Designing a minibinder against a bacterial UDP-glucose 4-epimerase

This site on a bacterial UDP-glucose 4-epimerase poses a problem of mixed chemistry. It is made mostly of loops, where aromatic and aliphatic side chains lie beside charged groups and exposed backbone, so a binder must cover the greasy patches without stranding their polar neighbours. All structures and binding outcomes here come from computed models of the complex, not from measurement.

Target sequence: MDKKRLSATVAAKKVIEQLRCAHGELIFHQSGGCCDGSMPMCFKKDDFIIGSRDVCLGEVHGCKFFMAPDQYSYYENMTICLDIVEGRGSSFSLEIPLGVRFMAVSSVTN

Starting binder, 76 residues: GNSYKDDLNVLIRYFLGGEEHYIPVSPEGDLEEQYEEVVEAYEELKNSGDDSEDTKKALKLMKRTIKKLKKAIEAQ

Modelled complex:
């Protein structure tokens, strides 16, 4: 029985489907030190380099989700739900032109 | 959509000296300045002696991006 450490809201799933239709295969990566801080970013699979020390948490709605190792250690005891909020900025995340932003909502399971 | 503009919106990530590095490339930025920056990083990384898989992937992405930047500059 697999644990559901990763999930996504209906709104986030709809955005993932739009992006997959437009761009093909997608990945998520969350880093502690890049342009948008500790927010997850969505890329075309081949447009972002996943390093050998990045940790794959599994899949969310058919997309692999990676974290930098320092981020992974912070979330070991949490579930992560991917959500969508209104977003702005110069992020290279694929959803930004849609006027929204992916957000990882962490929580302690009951 | 417009392939040369869409293909230029990329965040280049590479590893050198035990640190990760990022180069943002955007069609809205200064194309010649970005071209020079990616070429400089490419040469530095290529000449570093690092033959890891991460570096090979980064060099491939940089090479692809340099080619697209050159085409975009020529199309101006």
């Amino acid at each position: 029985m697999d644990k559901k450490r990763l999930s996504a809201t209906v709104a986030a799933k709809k955005v993932i489907e739009q992006l997959r239709c437009a761009h093909g295969e997608l990945i998520f990566h969350q880093s502690g030190g890049c342009c948008d801080g500790s927010m997850p970013m969505c890329f075309k699979k081949d447009d972002f380099i996943i390093g050998s020390r990045d940790v794959c948490l599994g899949e969310v709605h058919g997309c692999k989700f990676f974290m930098a190792p320092d981020q992974y250690s912070y979330y070991e005891n949490m579930t992560i739900c991917l959500d969508i909020v209104e977003g702005r900025g110069s992020s290279f995340s694929l959803e930004i032109p849609l006027g929204v932003r992916f957000m990882a909502v962490s929580s302690v399971t009951n | 959509g417009n392939s040369y503009k869409d293909d230029l919106n990329v965040l280049i990530r590479y590893f050198l000296g035990g640190e990760e590095h990022y180069i943002p490339v955007s069609p809205e930025g200064d194309l010649e300045e970005q071209y020079e920056e990616v070429v400089e990083a490419y040469e530095e990384l290529k000449n570093s002696g690092d033959d890891s898989e991460d570096t090979k992937k980064a060099l491939k992405l940089m090479k692809r991006t340099i080619k697209k930047l050159k085409k975009a500059i020529e199309a101006q």

The binder meets the site with two strands, adjoining loops and its third helix. Each mutant is made from the working design, the best so far, and compared with it. Mutations are always in the binder.

Leu61→Phe changes a third-helix residue that rests against the target's Ile49. Predicted affinity improves, and this becomes the working design. The ring keeps Ile49 and also reaches the target's Asp47, while the binder's Arg64 loses its salt bridge to that aspartate. Broader coverage of the loop probably outweighs the lost charge pair.

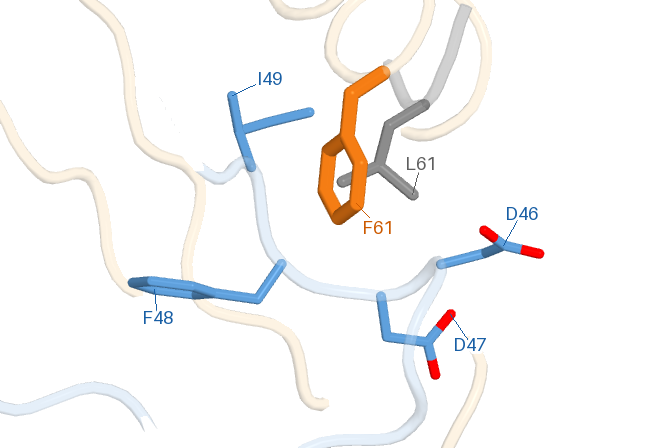
Leu61→Phe beside the target's Asp47 and Ile49, with the old side chain gray, the new one orange and target residues blue. Only one of the repeated predictions is pictured each time, with dashes for its possible hydrogen bonds; a bond that most other predictions lack is treated as absent in the text.

Arg13→Pro/Ala58→Arg alters the first strand and third helix. Arg13 hydrogen-bonds to the target's His29 and Ile49 backbone, lies against Phe48 and Ile49, and forms a salt bridge with the target's Asp54; Ala58 only grazes Ile49. The pair seems to diminish predicted affinity sharply, leaving no reliable binding pose. Proline cannot make arginine's polar bonds and suits strands poorly, though the bulk added at 58 may also hurt.

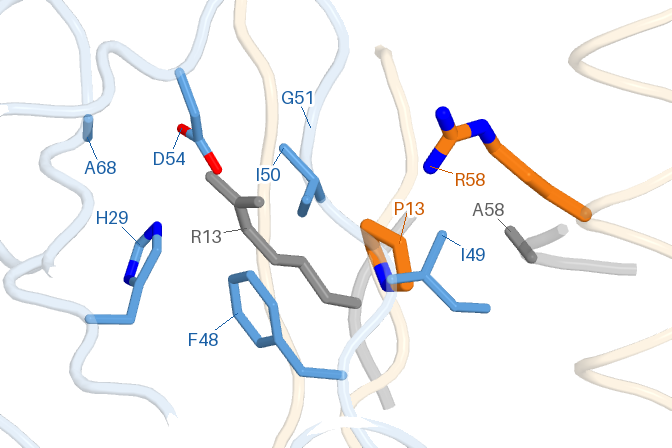
Arg13→Pro/Ala58→Arg near the target's His29, Phe48, Ile49 and Asp54.

In Tyr22→His/Lys57→Glu, the second-strand tyrosine touches the target's Cys34 and Phe48 and hydrogen-bonds to Ser31, while the helix lysine bonds to the target's Ile50 backbone. The model classes this mutant as strongly affinity-lowering and cannot place it with confidence. Histidine offers less nonpolar surface, and glutamate cannot donate a hydrogen bond to a carbonyl; either could be responsible.

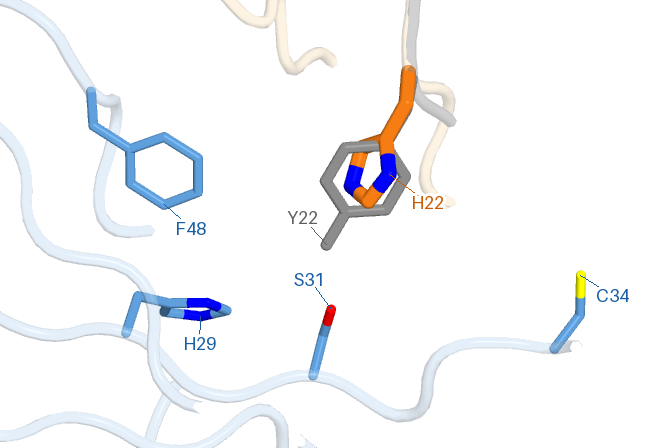
Tyr22→His near the target's Ser31, Cys34 and Phe48.

Asn9→Leu/Tyr22→His pairs the same ring change with replacement of a loop asparagine that touches the target's Phe92 and bonds to its Ser91 backbone. Were the binder to take on both, the predicted result would be a large loss of binding. Again no dependable pose emerges. The shared histidine is suspect, but it is never tested alone.

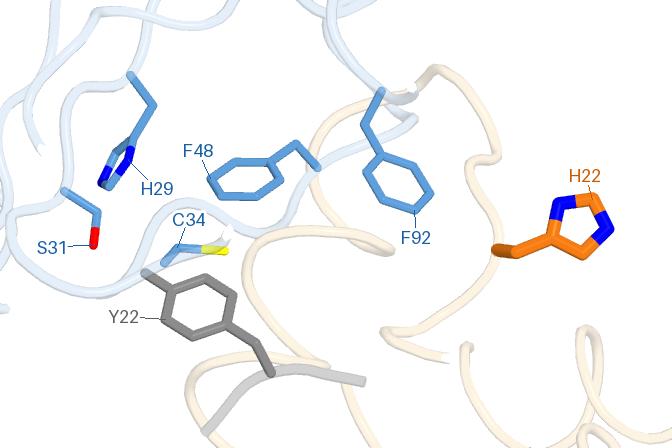
Tyr22→His, laid onto the earlier design's pose, near the target's Ser31, Cys34, Phe48 and Phe92.

Arg13→Lys keeps the positive charge at the strand position linking the target's His29, Phe48, Ile49 and Asp54. Given this mutation, the model expects greatly diminished binding. Lysine retains the salt bridge, the backbone bond and the Phe48 contact, but loses the His29 bond and the packing against Ile49. Charge alone appears insufficient: arginine's flat, branched guanidinium can serve more partners at once.

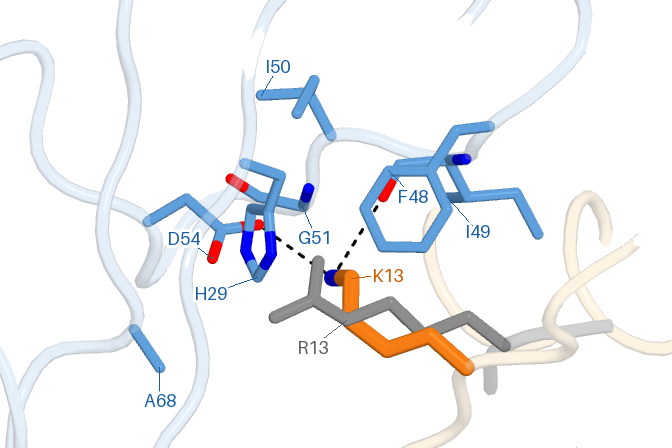
Arg13→Lys among the target's His29, Phe48, Ile49 and Asp54.

Arg13→Lys/Asp54→Leu additionally replaces the binder's own Asp54, a helix residue that sits against the target's Gly51 and Ser52 and hydrogen-bonds to the serine's side chain and backbone. Predicted affinity worsens markedly, with no trustworthy pose. Leucine cannot make those bonds, but the lysine is already costly alone, so leucine's share is unknown.

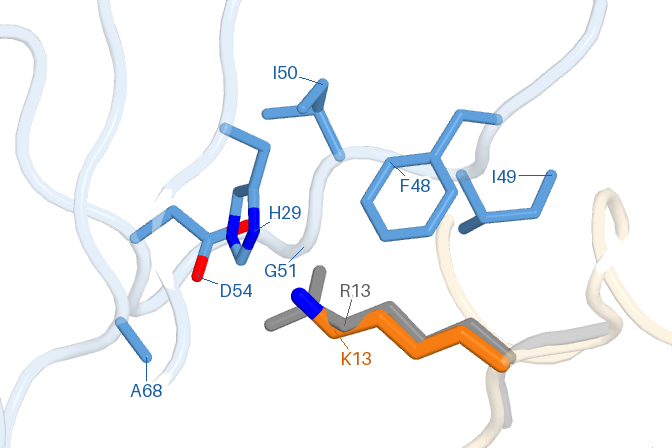
Arg13→Lys, laid onto the earlier design's pose, near the target's His29, Phe48, Ile49 and Asp54.

Phe15→Val/Asp30→Tyr changes a first-strand ring lying on the target's Gly51 and a loop residue with no lasting target contact. In the model this seems to diminish affinity severely, and the binder's placement becomes uncertain. Glycine leaves backbone exposed for a flat ring to cover, and valine may be too short to do so, although an effect of Tyr30 cannot be excluded.

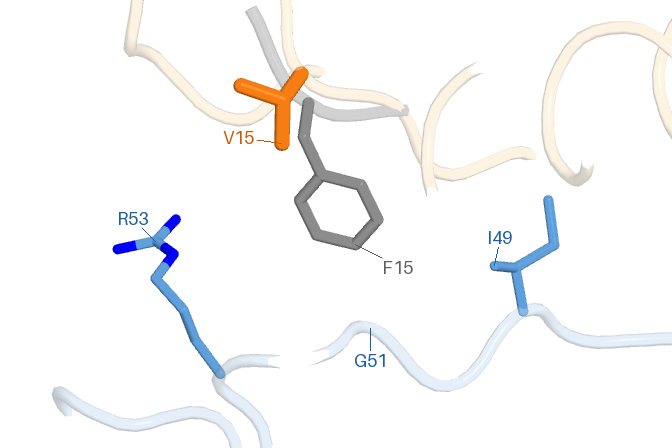
Phe15→Val near the target's Ile49, Gly51 and Arg53.

Phe15→Tyr adds just a hydroxyl to that ring over the target's Gly51. The prediction marks it as affinity-lowering. The tyrosine leaves Gly51 and rests on the target's Arg53, which suggests that the hydroxyl fits poorly where the plain ring sits.

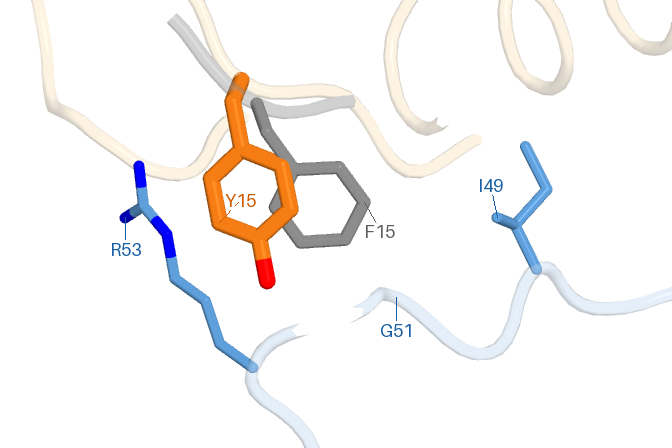
Phe15→Tyr near the target's Ile49, Gly51 and Arg53.

In Leu11→Met/Arg64→Phe, the first-strand leucine nestles among the target's Cys34, Cys35, Met41, Phe48 and Phe92, while the helix arginine only brushes Asp46 and Asp47. With both changes, the expected result is a heavy loss of binding, and the model settles on no convincing pose. Flexible methionine may fill the hydrophobic patch less well, and phenylalanine is an unlikely partner for aspartates, but the effects are not separable.

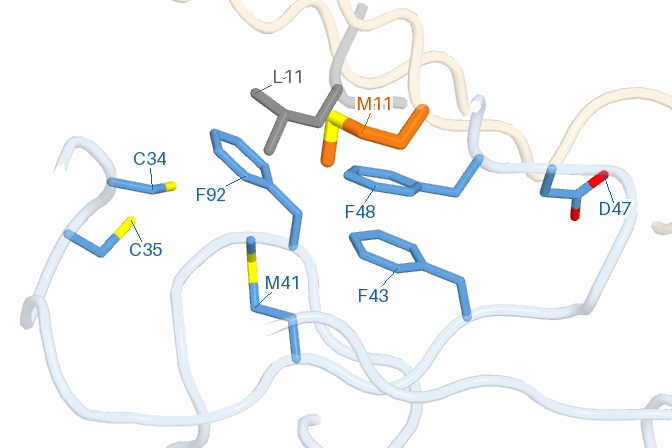
Leu11→Met among the target's Cys34, Cys35, Met41, Phe48 and Phe92.

Asn9→His/Lys70→Glu replaces the asparagine that meets the target's Ser91 backbone and Phe92, plus a helix lysine with no steady target partner. Given the pair, the model expects improved binding, and both mutations join the working design. His9 keeps Phe92 without the Ser91 bond, and Glu70 stays clear of the target. Ring-against-ring packing is a plausible gain, but neither mutation is isolated.

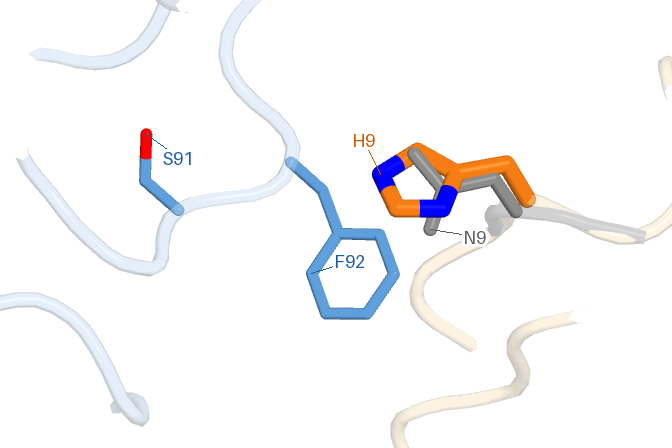
Asn9→His beside the target's Ser91 and Phe92.

Phe15→Tyr/Lys68→Arg changes the ring, now touching the target's Ile49 and Gly51, and a helix lysine without a regular contact. Predicted affinity falls steeply. Arg68 gains a salt bridge to the target's Asp47, but Tyr15 again moves to Arg53, and the binder's Arg13 and Lys57 lose their holds on Ile49 and the Ile50 backbone, respectively. The new charge pair apparently cannot offset a looser grip on this loop.

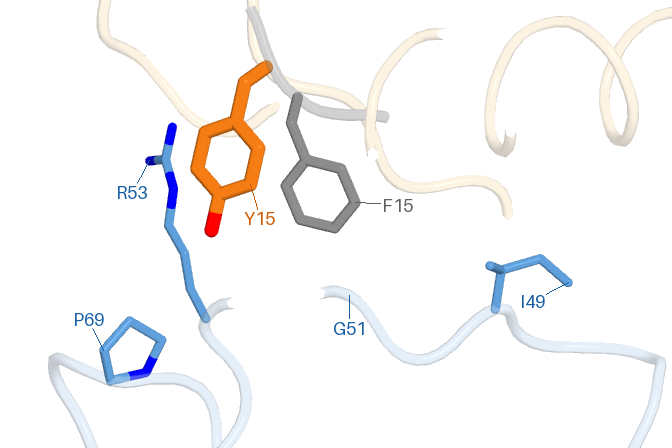
Phe15→Tyr near the target's Ile49, Gly51, Arg53 and Pro69.

Pro24→Ala/Lys68→Arg combines the same lysine swap with a change to the second-strand proline resting on the target's Phe92. This seems to diminish modelled affinity greatly. Alanine still touches Phe92, Arg68 finds no stable partner, and the binder's Arg13 slips off the target's Ile49. Losing proline's rigidity and ring surface may matter, though Arg68 could contribute.

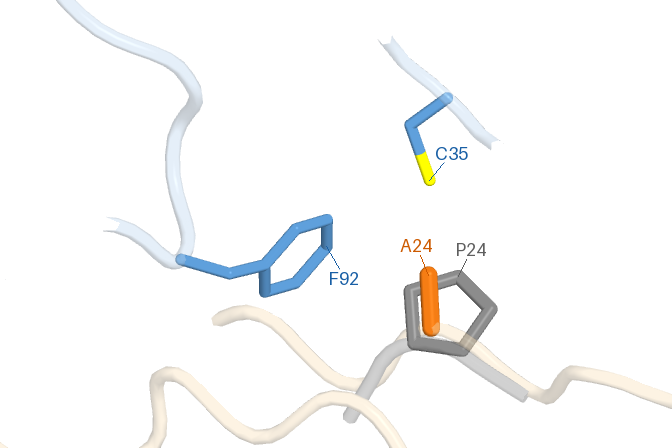
Pro24→Ala near the target's Cys35 and Phe92.

Leu11→Met/Phe15→Tyr alters both the leucine against the target's Cys34, Met41, Phe48 and Phe92 and the ring against its Ile49 and Gly51. The mutant is predicted to be strongly affinity-lowering. Met11 keeps Phe48 and Phe92 and gains Phe43 and a backbone-to-backbone bond with Asp47, but leaves Cys34 and Met41. Tyr15 shifts to Arg53, and the binder's Arg13 and Lys57 lose the same loop contacts as before, so the tyrosine may explain much of the drop.

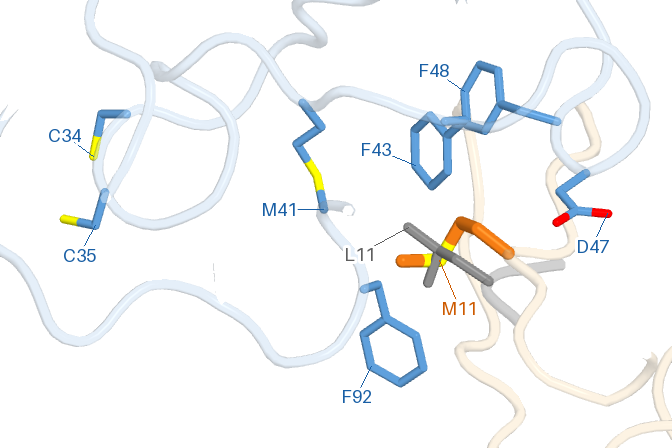
Leu11→Met near the target's Cys34, Met41, Phe43, Asp47, Phe48 and Phe92.

Phe15→Tyr/Gly18→Phe changes that same ring over the target's Ile49 and Gly51, along with a loop glycine at the fringe of Arg53. Were the binder to adopt both, a large loss of binding would be expected. Phe18 adds no substantial contact, Tyr15 again lies on Arg53, and the binder's Arg13 and Lys57 loosen in the same way. Removing glycine might also strain the turn.

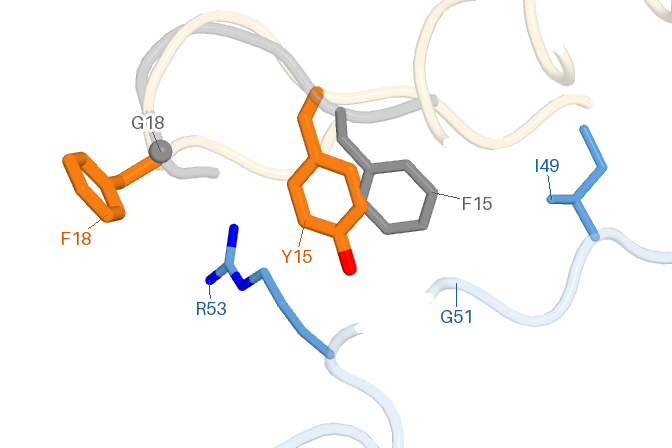
Phe15→Tyr/Gly18→Phe near the target's Ile49, Gly51 and Arg53.

Lys5→Arg/Leu16→Ile makes conservative changes in the first helix and first strand, where neither residue consistently touches the target. The model expects improved binding, and both are carried forward. The new side chains also stay off the target. The binder's Gly18 backbone gains a bond to the target's Arg53, while Leu11 loses Cys34 and Tyr22 loses its Ser31 bond. Beta-branched isoleucine may steady the strand, but the contacts do not clearly explain the gain.

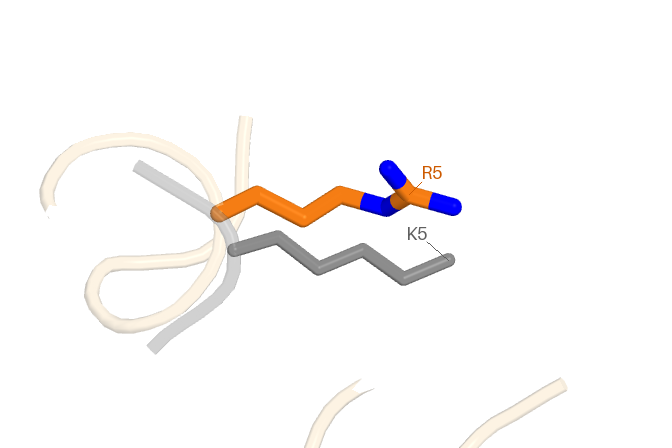
Lys5→Arg, with no target residue close enough to be drawn.

Pro24→Ala/Lys68→Arg returns on this new working design, where the proline still meets the target's Phe92 and the lysine has no steady partner. Predicted affinity again worsens sharply. Ala24 keeps Phe92, Arg68 remains unengaged, and the binder's Leu11 and Tyr22 even recover their lost contacts. The contacts thus do not explain the drop, which may reflect the binder's own conformation.

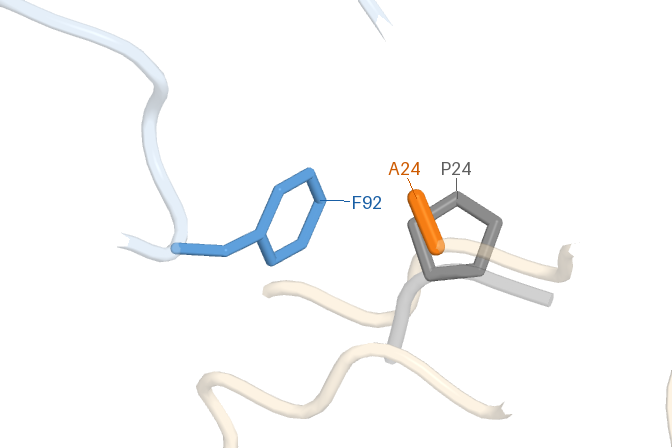
Pro24→Ala beside the target's Phe92.

Leu11→Met/Phe15→Tyr is also repeated, with the leucine now against the target's Cys35, Met41, Phe43, Phe48 and Phe92 and the ring on Gly51. It seems to diminish predicted affinity, though by a smaller margin than before. Met11 trades Cys35 and Met41 for Cys34 and the Asp47 backbone bond, and Tyr15 moves to Arg53. The binder's Arg13, Gly18 and Lys57 lose their bonds to His29, Arg53 and Ile50, respectively, suggesting a subtly different seating on the target.

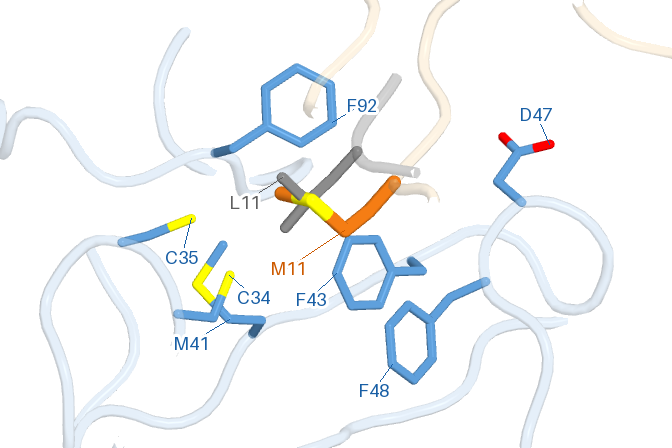
Leu11→Met near the target's Cys34, Cys35, Met41, Phe43 and Asp47.

Gly29→Gln/Gln34→Lys changes a loop residue and a second-helix residue, neither in sustained contact with the target. The model rates the mutant as roughly affinity-preserving, and it is not adopted. Both new side chains stay off the interface, which probably explains the indifference.

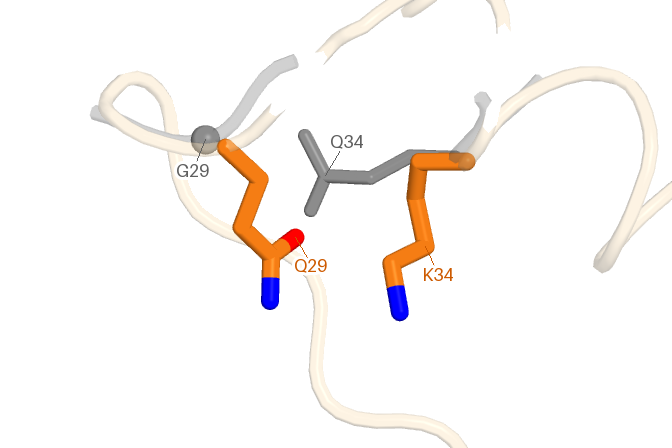
Gly29→Gln/Gln34→Lys, with no target residue near enough to appear.

The best design overall carries Lys5→Arg/Asn9→His/Leu16→Ile/Leu61→Phe/Lys70→Glu. It is predicted to bind far better than the starting binder, with a confidently modelled interface.

Final sequence: GNSYRDDLHVLIRYFIGGEEHYIPVSPEGDLEEQYEEVVEAYEELKNSGDDSEDTKKALKFMKRTIKKLEKAIEAQ

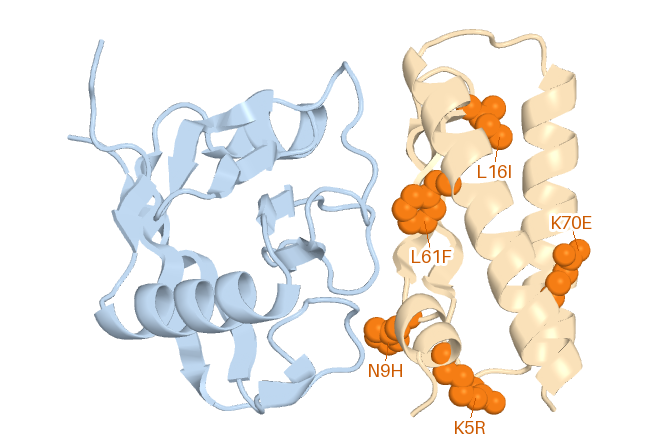
The whole final complex, with the target pale blue, the binder pale orange and side chains that differ from the start as orange spheres.

The predictions favor a binder that lies closely along the target's loop from Asp47 to Asp54 while covering the neighbouring hydrophobic patch. The clearest preferences, from single mutations, are arginine at 13 to join the target's His29, Ile49 and Asp54, phenylalanine at 15 over its Gly51, and phenylalanine at 61 against its Asp47 and Ile49.

Paired mutations give less certain support for leucine at 11 among the target's Met41, Phe48 and Phe92, tyrosine at 22 against its Cys34 and Phe48, and histidine at 9 and proline at 24 on its Phe92. The modelled interface also uses the binder's Gly18, Asp54 and Lys57 to hydrogen-bond to the target's Arg53, Ser52 and Ile50, respectively, so those are worth keeping.

The predictions disfavor lysine at 13, tyrosine at 15 and the Pro24→Ala/Lys68→Arg pair. Conservative-looking swaps at the core of this interface can be costly, and a new salt bridge at its edge is not expected to pay for disturbing the central loop contacts.